# Successive swaps in a nanobody against a fungal 4'-phosphopantetheinyl transferase domain

The target, a 4'-phosphopantetheinyl transferase domain-containing protein from Basidiomycota, has the sequence: MLVGVGVDLVHLARVRSLCSRRTPLKLASRILSTQELDHYTHTAHTLDQQHHYLALRWAAKEAAYKALYPHCKPTWKDLAVSKPARSPKPALAWATDSSFVDPHLAHLAMHLSISHDNDHLVAFVVVEQRQP

The starting binder, a nanobody of 123 residues, has the sequence: QVQLQESGGGLVQAGGSLRLSCTASGRTFSIDLMGWFRQAPGKEREFVATVHLRAGLTDYADSVKGRFTISRDNAKNTVYLQMNSLKPEDTAVYYCAALDPGFGRDPDDYDYWGQGTQVTVSS

This is the structural model for those sequences.
């Protein structure tokens, strides 16, 4: 059963501006779950990589929130984006250390698609409730 | 770079109503979320309500749900908090806050804060 759909568009210039105001690491600490922050510090070494890493998670998590609203209202830290081994695309999931877990959330499947062109990144999220 | 200006606080009898306003100025196009927190003497600042400016999605603390309504006027860069059925427990300094970027209820994540406006509910 379809629960919701969400889309978000992020202009990378906005991410660059936020990073210049507070630093990439401080912005990362706001957006990223604990598991993502660990991955970020080990993989995003250049400023351009850092901006892209953060923009992707920002767009994905905004889209996810819109898809889940008003069914549930997670924080940034309750959501995680990872690239599973041998997967060609990133995946959206509940963060492993989140206390947001609720029995009805166990049946939610979150599907993520990302596209970008030049300085824009779009995230599209579909949330469905699967039968047990 | 973003300044928030509250208005509408004051003294009101229990059961009464009050409407707070918060106007954002400066580089406002980047703000995702605006809302209200409150702080009673000797207590920590607590979440009251937020509205996502682009999507209109709202969130409320359980203690105010059904009594308070947050709304926005994007043309004026203003959010409002309509507070109905006020109780003495609602007495606090109410702070407007803005988050750029994100969503959530944690005051430590908010980038911009107003000066606060006193709301006093007499019994």
């Amino acid at each position: 059963m379809l629960v919701g759909v969400g889309v978000d568009l992020v202009h990378l210039a906005r991410v660059r501006s936020l990073c210049s105001r507070r630093t990439p690491l401080k912005l990362a600490s706001r957006i990223l779950s604990t598991q993502e922050l660990d991955h970020y510090t080990h993989t995003a070494h250049t400023l351009d990589q850092q901006h892209h890493y953060l923009a992707l998670r920002w767009a994905a998590k905004e889209a996810a929130y819109k898809a889940l609203y008003p069914h549930c209202k997670p924080t940034w830290k309750d959501l995680a984006v990872s690239k599973p081994a041998r997967s060609p695309k990133p995946a959206l999931a509940w963060a492993t250390d989140s206390s947001f877990v609720d029995p009805h959330l166990a049946h939610l499947a979150m599907h993520l698609s990302i596209s970008h062109d030049n300085d824009h990144l779009v995230a599209f999220v579909v949330v469905e409730q699967r039968q047990p | 770079q973003v300044q928030l200006q509250e208005s509408g606080g004051g003294l009101v009898q229990a059961g009464g109503s009050l409407r707070l306003s918060c106007t954002a100025s400066g580089r406002t196009f980047s703000i995702d979320l605006m809302g209200w927190f409150r702080q009673a003497p000797g207590k920590e600042r607590e979440f009251v309500a937020t509205v996502h400016l682009r999507a209109g999605l709202t969130d409320y603390a359980d203690s105010v749900k059904g009594r308070f309504t947050i709304s926005r006027d994007n043309a004026k860069n203003t959010v409002y908090l309509q507070m109905n059925s006020l109780k003495p427990e609602d007495t606090a300094v109410y702070y407007c806050a803005a988050l750029d970027p994100g969503f959530g209820r944690d005051p430590d994540d908010y980038d911009y804060w107003g000066q606060g406006t006193q709301v006093t509910v007499s019994s």

The site is largely helical. On the target, Arg14, Arg21, Arg22, Arg30, Lys66 and Lys73 supply positive charge, Asp8 and Glu62 negative charge, and Leu18, Leu27, Trp58, Tyr65, Tyr69 and Trp76 nonpolar surface. However plausible, the structures and binding effects described here are computed, not measured.

Each step alters the reference, the best design so far, and is compared with it. Swapped residues belong to the binder, and their contact partners to the target. Numbering is sequential along each chain rather than by an antibody scheme.

## Isoleucine in place of Leu57

The first step puts isoleucine in place of Leu57, a CDR2 residue resting against the target's Tyr65, Lys66 and Tyr69. The change decreases predicted affinity. No reliable binding arrangement emerges, perhaps because this surface fits leucine's shape better than a side chain branched nearer the backbone.

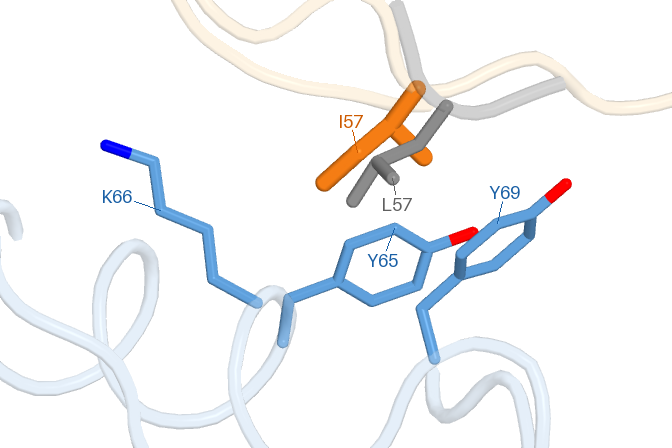
Isoleucine (orange) in place of Leu57 (gray), with the target's Tyr65, Lys66 and Tyr69 in blue. Each close-up shows one of several predicted models, with close polar atoms joined by dashes; the text follows the consensus of the predictions, so the two can differ.

## Tyrosine in place of Gly102

Gly102, in CDR3, only grazes the target's Glu62 and Trp76. Tyrosine in its place greatly hurts predicted binding. The complex becomes uncertain, suggesting that the loop needs glycine's flexibility or lacks room for a ring.

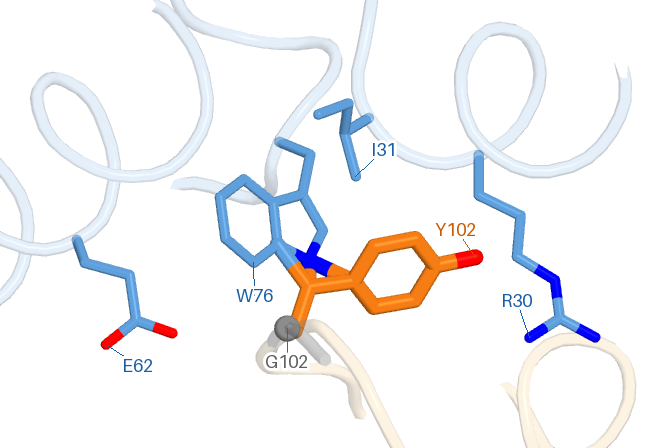
Tyrosine in place of Gly102, near the target's Arg30, Ile31, Glu62 and Trp76.

## Isoleucine in place of Phe103

Phe103, in CDR3, lies against the target's Lys61, Glu62, Tyr65, Pro74, Thr75 and Trp76. With isoleucine in its place, the binder is predicted to far outperform the reference, and it takes over that role.

Ile103 keeps only Tyr65 and Trp76 as partners. The binder's Arg54 and Asp100 gain salt bridges to the target's Glu62 and Arg22 respectively, while its Thr58 loses a backbone hydrogen bond to Lys73. The smaller side chain may let the surrounding loops settle more favorably.

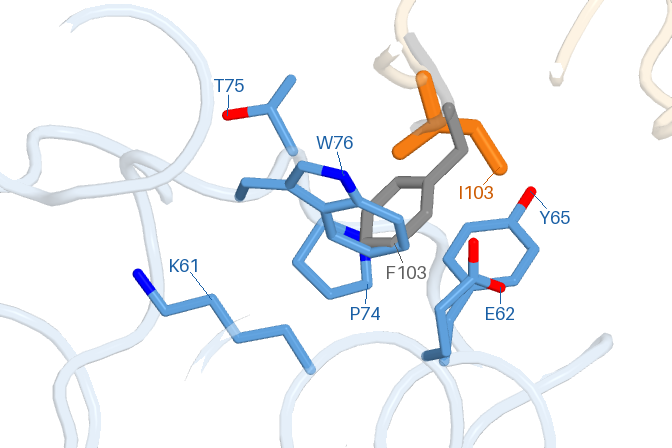
Isoleucine in place of Phe103, with the target's Lys61, Glu62, Tyr65, Pro74, Thr75 and Trp76.

## Valine in place of Thr58, asparagine in place of Asp111

This step combines valine in place of Thr58 (CDR2), which hydrogen-bonds to the target's Tyr69, with asparagine in place of Asp111 (CDR3), which forms salt bridges with Arg22 and Arg30. The pair sharply decreases predicted affinity, and the binder has no dependable placement. Losing either the hydroxyl or the charge could be responsible.

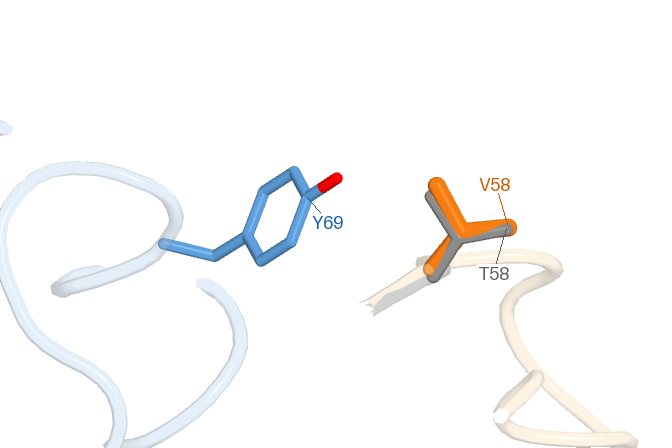
Valine in place of Thr58, beside the target's Tyr69.

## Phenylalanine in place of Pro101

Pro101, in CDR3, sits against the target's Leu27, Arg30 and Trp58, with a backbone hydrogen bond to Arg30. Phenylalanine in its place hurts predicted binding. The ring reaches further, to Leu18, Ile31 and Trp76, but the binder's Asp100 loses its backbone hydrogen bond to Arg22. Proline's restraint on the loop may be worth more than the added contact.

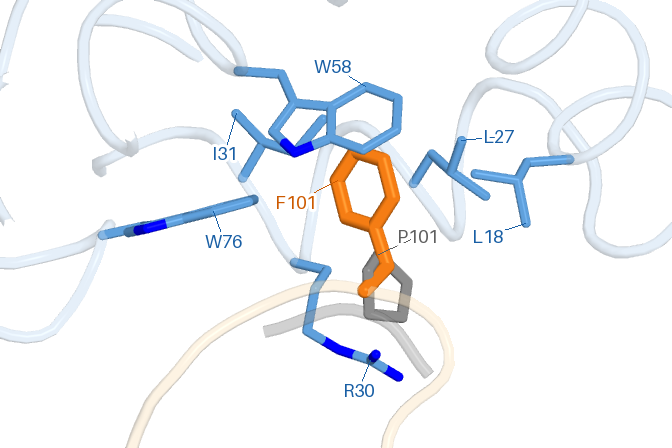
Phenylalanine in place of Pro101, among the target's Leu18, Leu27, Arg30, Ile31, Trp58 and Trp76.

## Glycine in place of Leu99

Leu99, in CDR3, just brushes the target's Arg30. With glycine in its place, the binder is predicted to fall far short of the reference, and its position is unresolved. So light a contact does not explain this; leucine may instead support the loop's shape.

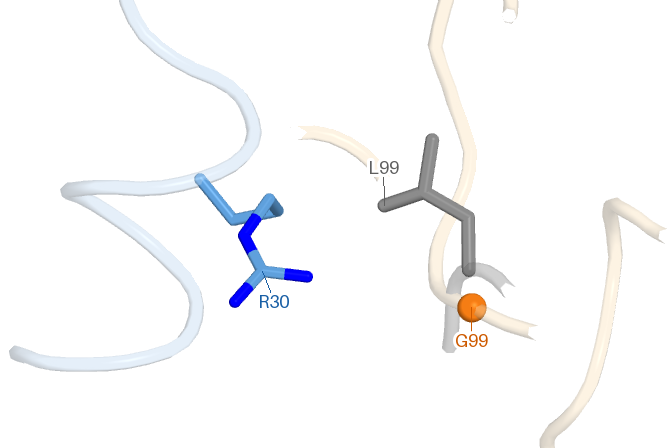
Glycine in place of Leu99, overlaid on the reference complex near the target's Arg30.

## Phenylalanine in place of Tyr112

Tyr112, in CDR3, makes marginal contact with the target's Arg21 and Arg22. Phenylalanine in its place leaves predicted affinity essentially unaltered, and the reference stands. Phe112 has no lasting partner, and the binder's Asp100 loses its salt bridge to Arg22. Neither that bridge nor the hydroxyl appears essential in this design.

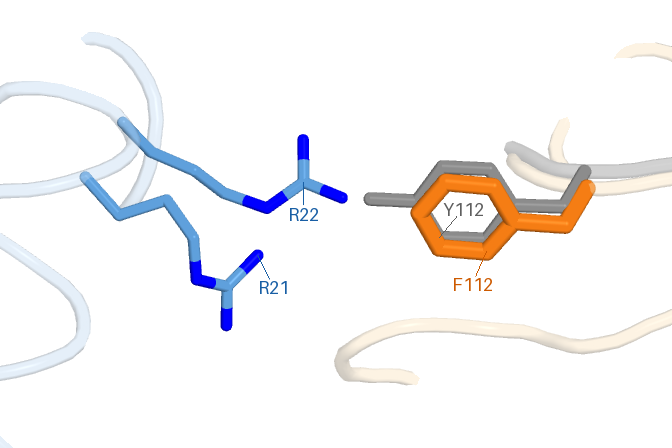
Phenylalanine in place of Tyr112, near the target's Arg21 and Arg22.

## Glycine in place of His52

His52, in CDR2, hydrogen-bonds to the target's Glu62. Glycine in its place severely hurts predicted binding. No trustworthy complex results, plausibly because the swap both removes a partner for the carboxylate and loosens the loop.

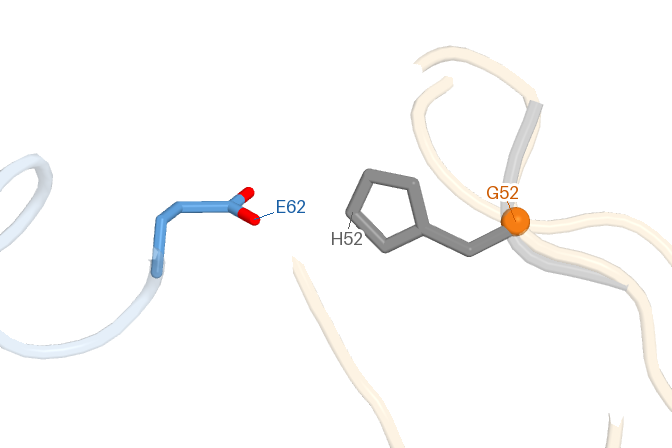
Glycine in place of His52, overlaid on the reference complex beside the target's Glu62.

## Tyrosine in place of Phe29, phenylalanine in place of Leu57

Here tyrosine stands in place of Phe29 (CDR1), which skims the target's Arg14, and phenylalanine in place of Leu57, which meets Tyr65, Lys66 and Tyr69. With both, the binder is predicted to underperform the reference by a wide margin.

Tyr29 makes no persistent contact, and Phe57 keeps leucine's partners. The binder's Asp59 loses its hold on Lys73, and its Asp100 loses the bridge to Arg22. The larger ring at 57 may disturb CDR2, although neither swap is isolated.

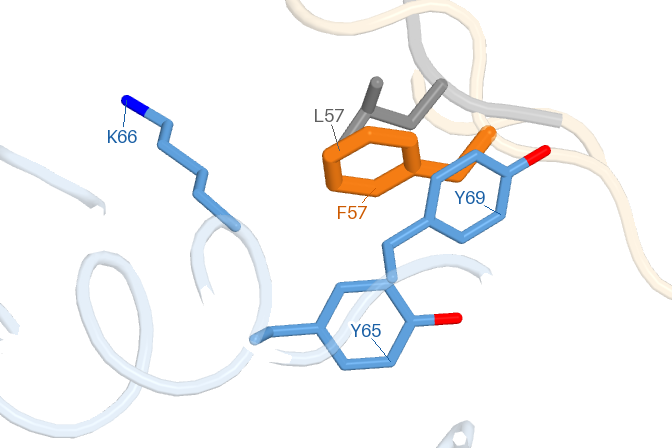
Phenylalanine in place of Leu57, against the target's Tyr65, Lys66 and Tyr69.

## Glutamate in place of Leu57

This step puts glutamate in place of Leu57, against the same target residues. The change greatly decreases predicted affinity, leaving the binding mode uncertain. Despite the nearby Lys66, the position seems to need a well-fitted nonpolar side chain.

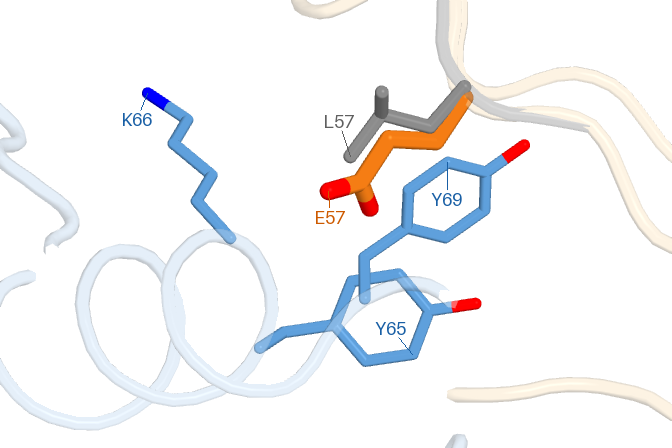
Glutamate in place of Leu57, overlaid on the reference complex with the target's Tyr65, Lys66 and Tyr69.

## Serine in place of Phe29

Serine goes in place of Phe29, with its faint contact to the target's Arg14. The change is about neutral for predicted binding and is not kept. Ser29 touches Arg14 just as lightly, and the binder's Asp100 again loses its bridge to Arg22. The ring apparently contributes little here.

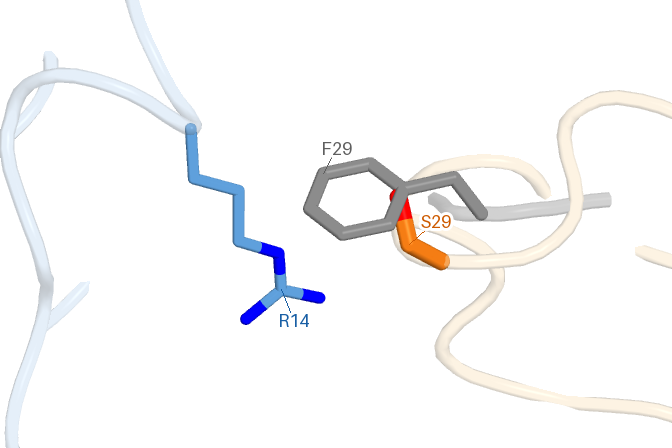
Serine in place of Phe29, near the target's Arg14.

## Isoleucine in place of Arg54, phenylalanine in place of Ile103

Arg54, in CDR2, forms salt bridges with the target's Asp8 and Glu62 but lies near the like charges of Arg14 and Lys66. Ile103 contacts Tyr65 and Trp76. With isoleucine in place of Arg54 and phenylalanine in place of Ile103, the binder is predicted to trail the reference by far, and it cannot be placed reliably. Restoring Phe103 undoes an earlier gain, and Ile54 may suit its charged surroundings poorly, but their shares are unknown.

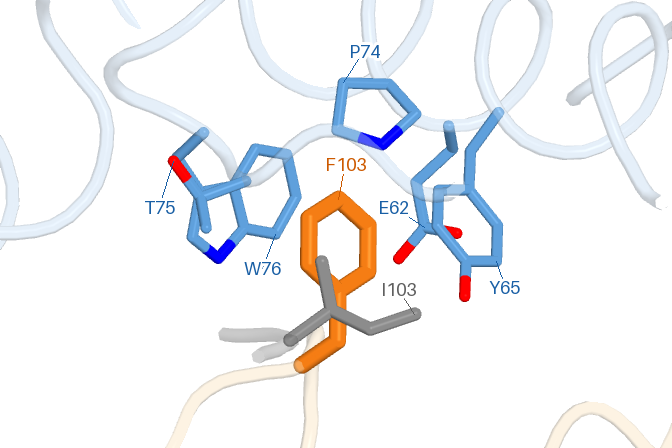
Phenylalanine in place of Ile103, with the target's Glu62, Tyr65, Pro74, Thr75 and Trp76.

## Valine in place of Asp32, phenylalanine in place of Tyr110

This step pairs valine in place of Asp32 (CDR1) with phenylalanine in place of Tyr110 (CDR3). Asp32 forms a salt bridge with the target's Arg14 but sits near the negative Glu62, while Tyr110 has no regular partner. The pair increases predicted affinity, and the variant becomes the reference.

Val32 and the binder's Pro101 now rest on Trp76, and its Gln1 and Arg27 engage Arg21. Phe110 stays out of contact. Trading charge repulsion for nonpolar packing at 32 is a plausible explanation, though the swaps are not tested apart.

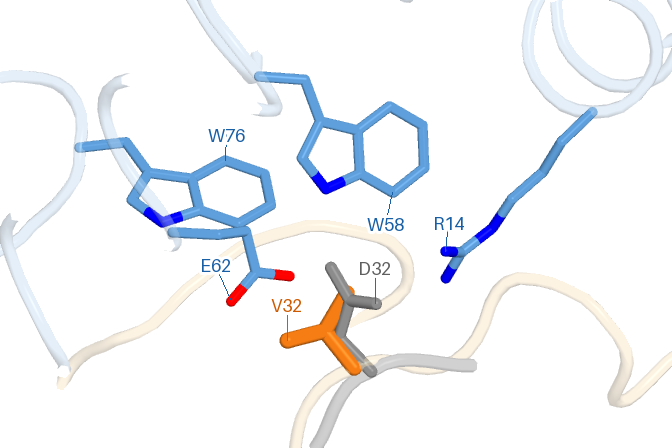
Valine in place of Asp32, among the target's Arg14, Trp58, Glu62 and Trp76.

## Glutamine in place of Arg54

Arg54 still bridges to the target's Asp8 and Glu62 while lying close to Arg14 and Lys66. Glutamine in its place helps predicted binding and is carried into the reference.

Gln54 hydrogen-bonds to Lys66. The binder's His52 now packs against Glu62 and its Thr58 regains the backbone bond to Lys73, while its Gln1 and Arg27 give up their new contacts with Arg21. A neutral amide probably relieves repulsion while remaining polar enough for this patch.

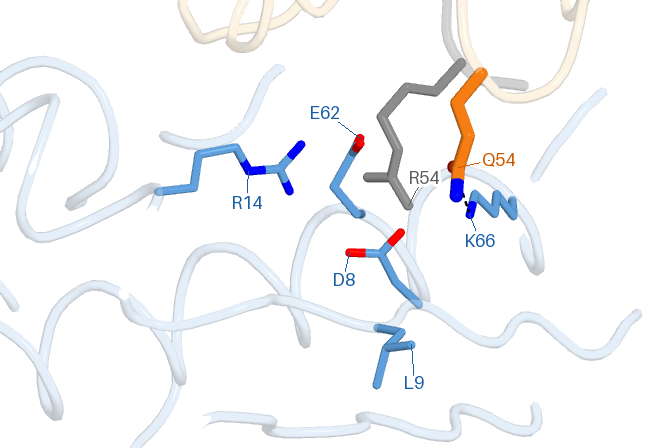
Glutamine in place of Arg54, with the target's Asp8, Leu9, Arg14, Glu62 and Lys66.

## Glutamine in place of Asp59, tryptophan in place of Tyr112

Asp59, in CDR2, packs against the target's Lys73 and forms a salt bridge with it, and Tyr112 by now hydrogen-bonds to Arg21. With glutamine in place of Asp59 and tryptophan in place of Tyr112, the binder is predicted to fall well behind the reference.

It docks differently, with Gln59 against the target's Thr23 and Leu25, and Trp112 without a stable contact. The lost charge pair, the bulkier ring or both may unsettle the earlier arrangement.

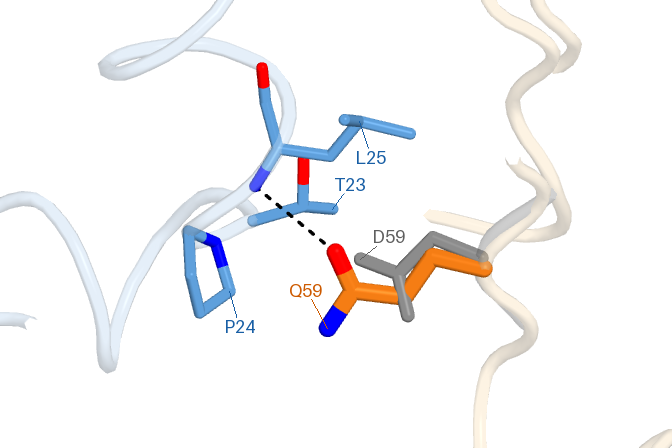
Glutamine in place of Asp59, near the target's Thr23, Pro24 and Leu25, with the reference binder overlaid on the variant's placement.

## The resulting design

The best design overall carries Val32, Gln54, Ile103 and Phe110. It is predicted to bind far better than the starting nanobody, with a confidently modelled interface.

Its sequence is: QVQLQESGGGLVQAGGSLRLSCTASGRTFSIVLMGWFRQAPGKEREFVATVHLQAGLTDYADSVKGRFTISRDNAKNTVYLQMNSLKPEDTAVYYCAALDPGIGRDPDDFDYWGQGTQVTVSS

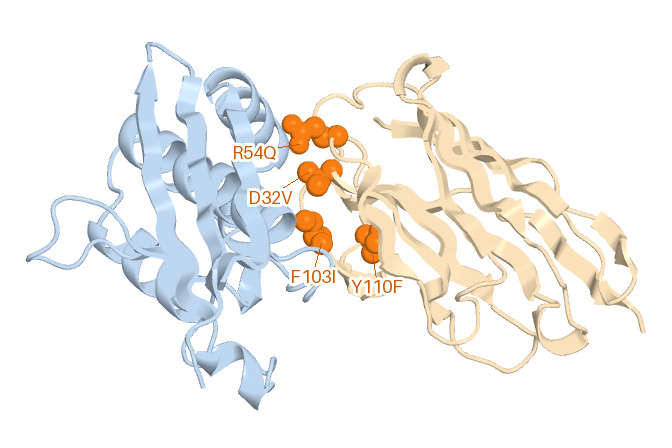
The final complex, with the target in pale blue, the binder in pale orange and the side chains that differ from the start as orange spheres.

## What the target asks of a binder

The predictions favor compact nonpolar side chains against the target's aromatic residues: the binder's Ile103 on Tyr65 and Trp76, Pro101 and probably Val32 on Trp58 and Trp76, and Leu57 on Tyr65 and Tyr69.

Around these, the favored design matches polar partners. The binder's Asp100 and Asp111 face the target's Arg21, Arg22 and Arg30, and its Asp59 pairs with Lys73. Its Thr58 bonds to Tyr69, His52 to Glu62 and Gln54 to Lys66. The support for these aspartates and the threonine comes only from modelled contacts and combined swaps.

The predictions disfavor aromatic rings at binder positions 101 to 103, glycine at 52 or 99, and the tested replacements for Leu57, and they prefer a neutral amide to a positive charge at 54. Serine at 29 and phenylalanine at 112 are tolerated where tried. Here, fit and charge environment appear to matter more than the extent of contact.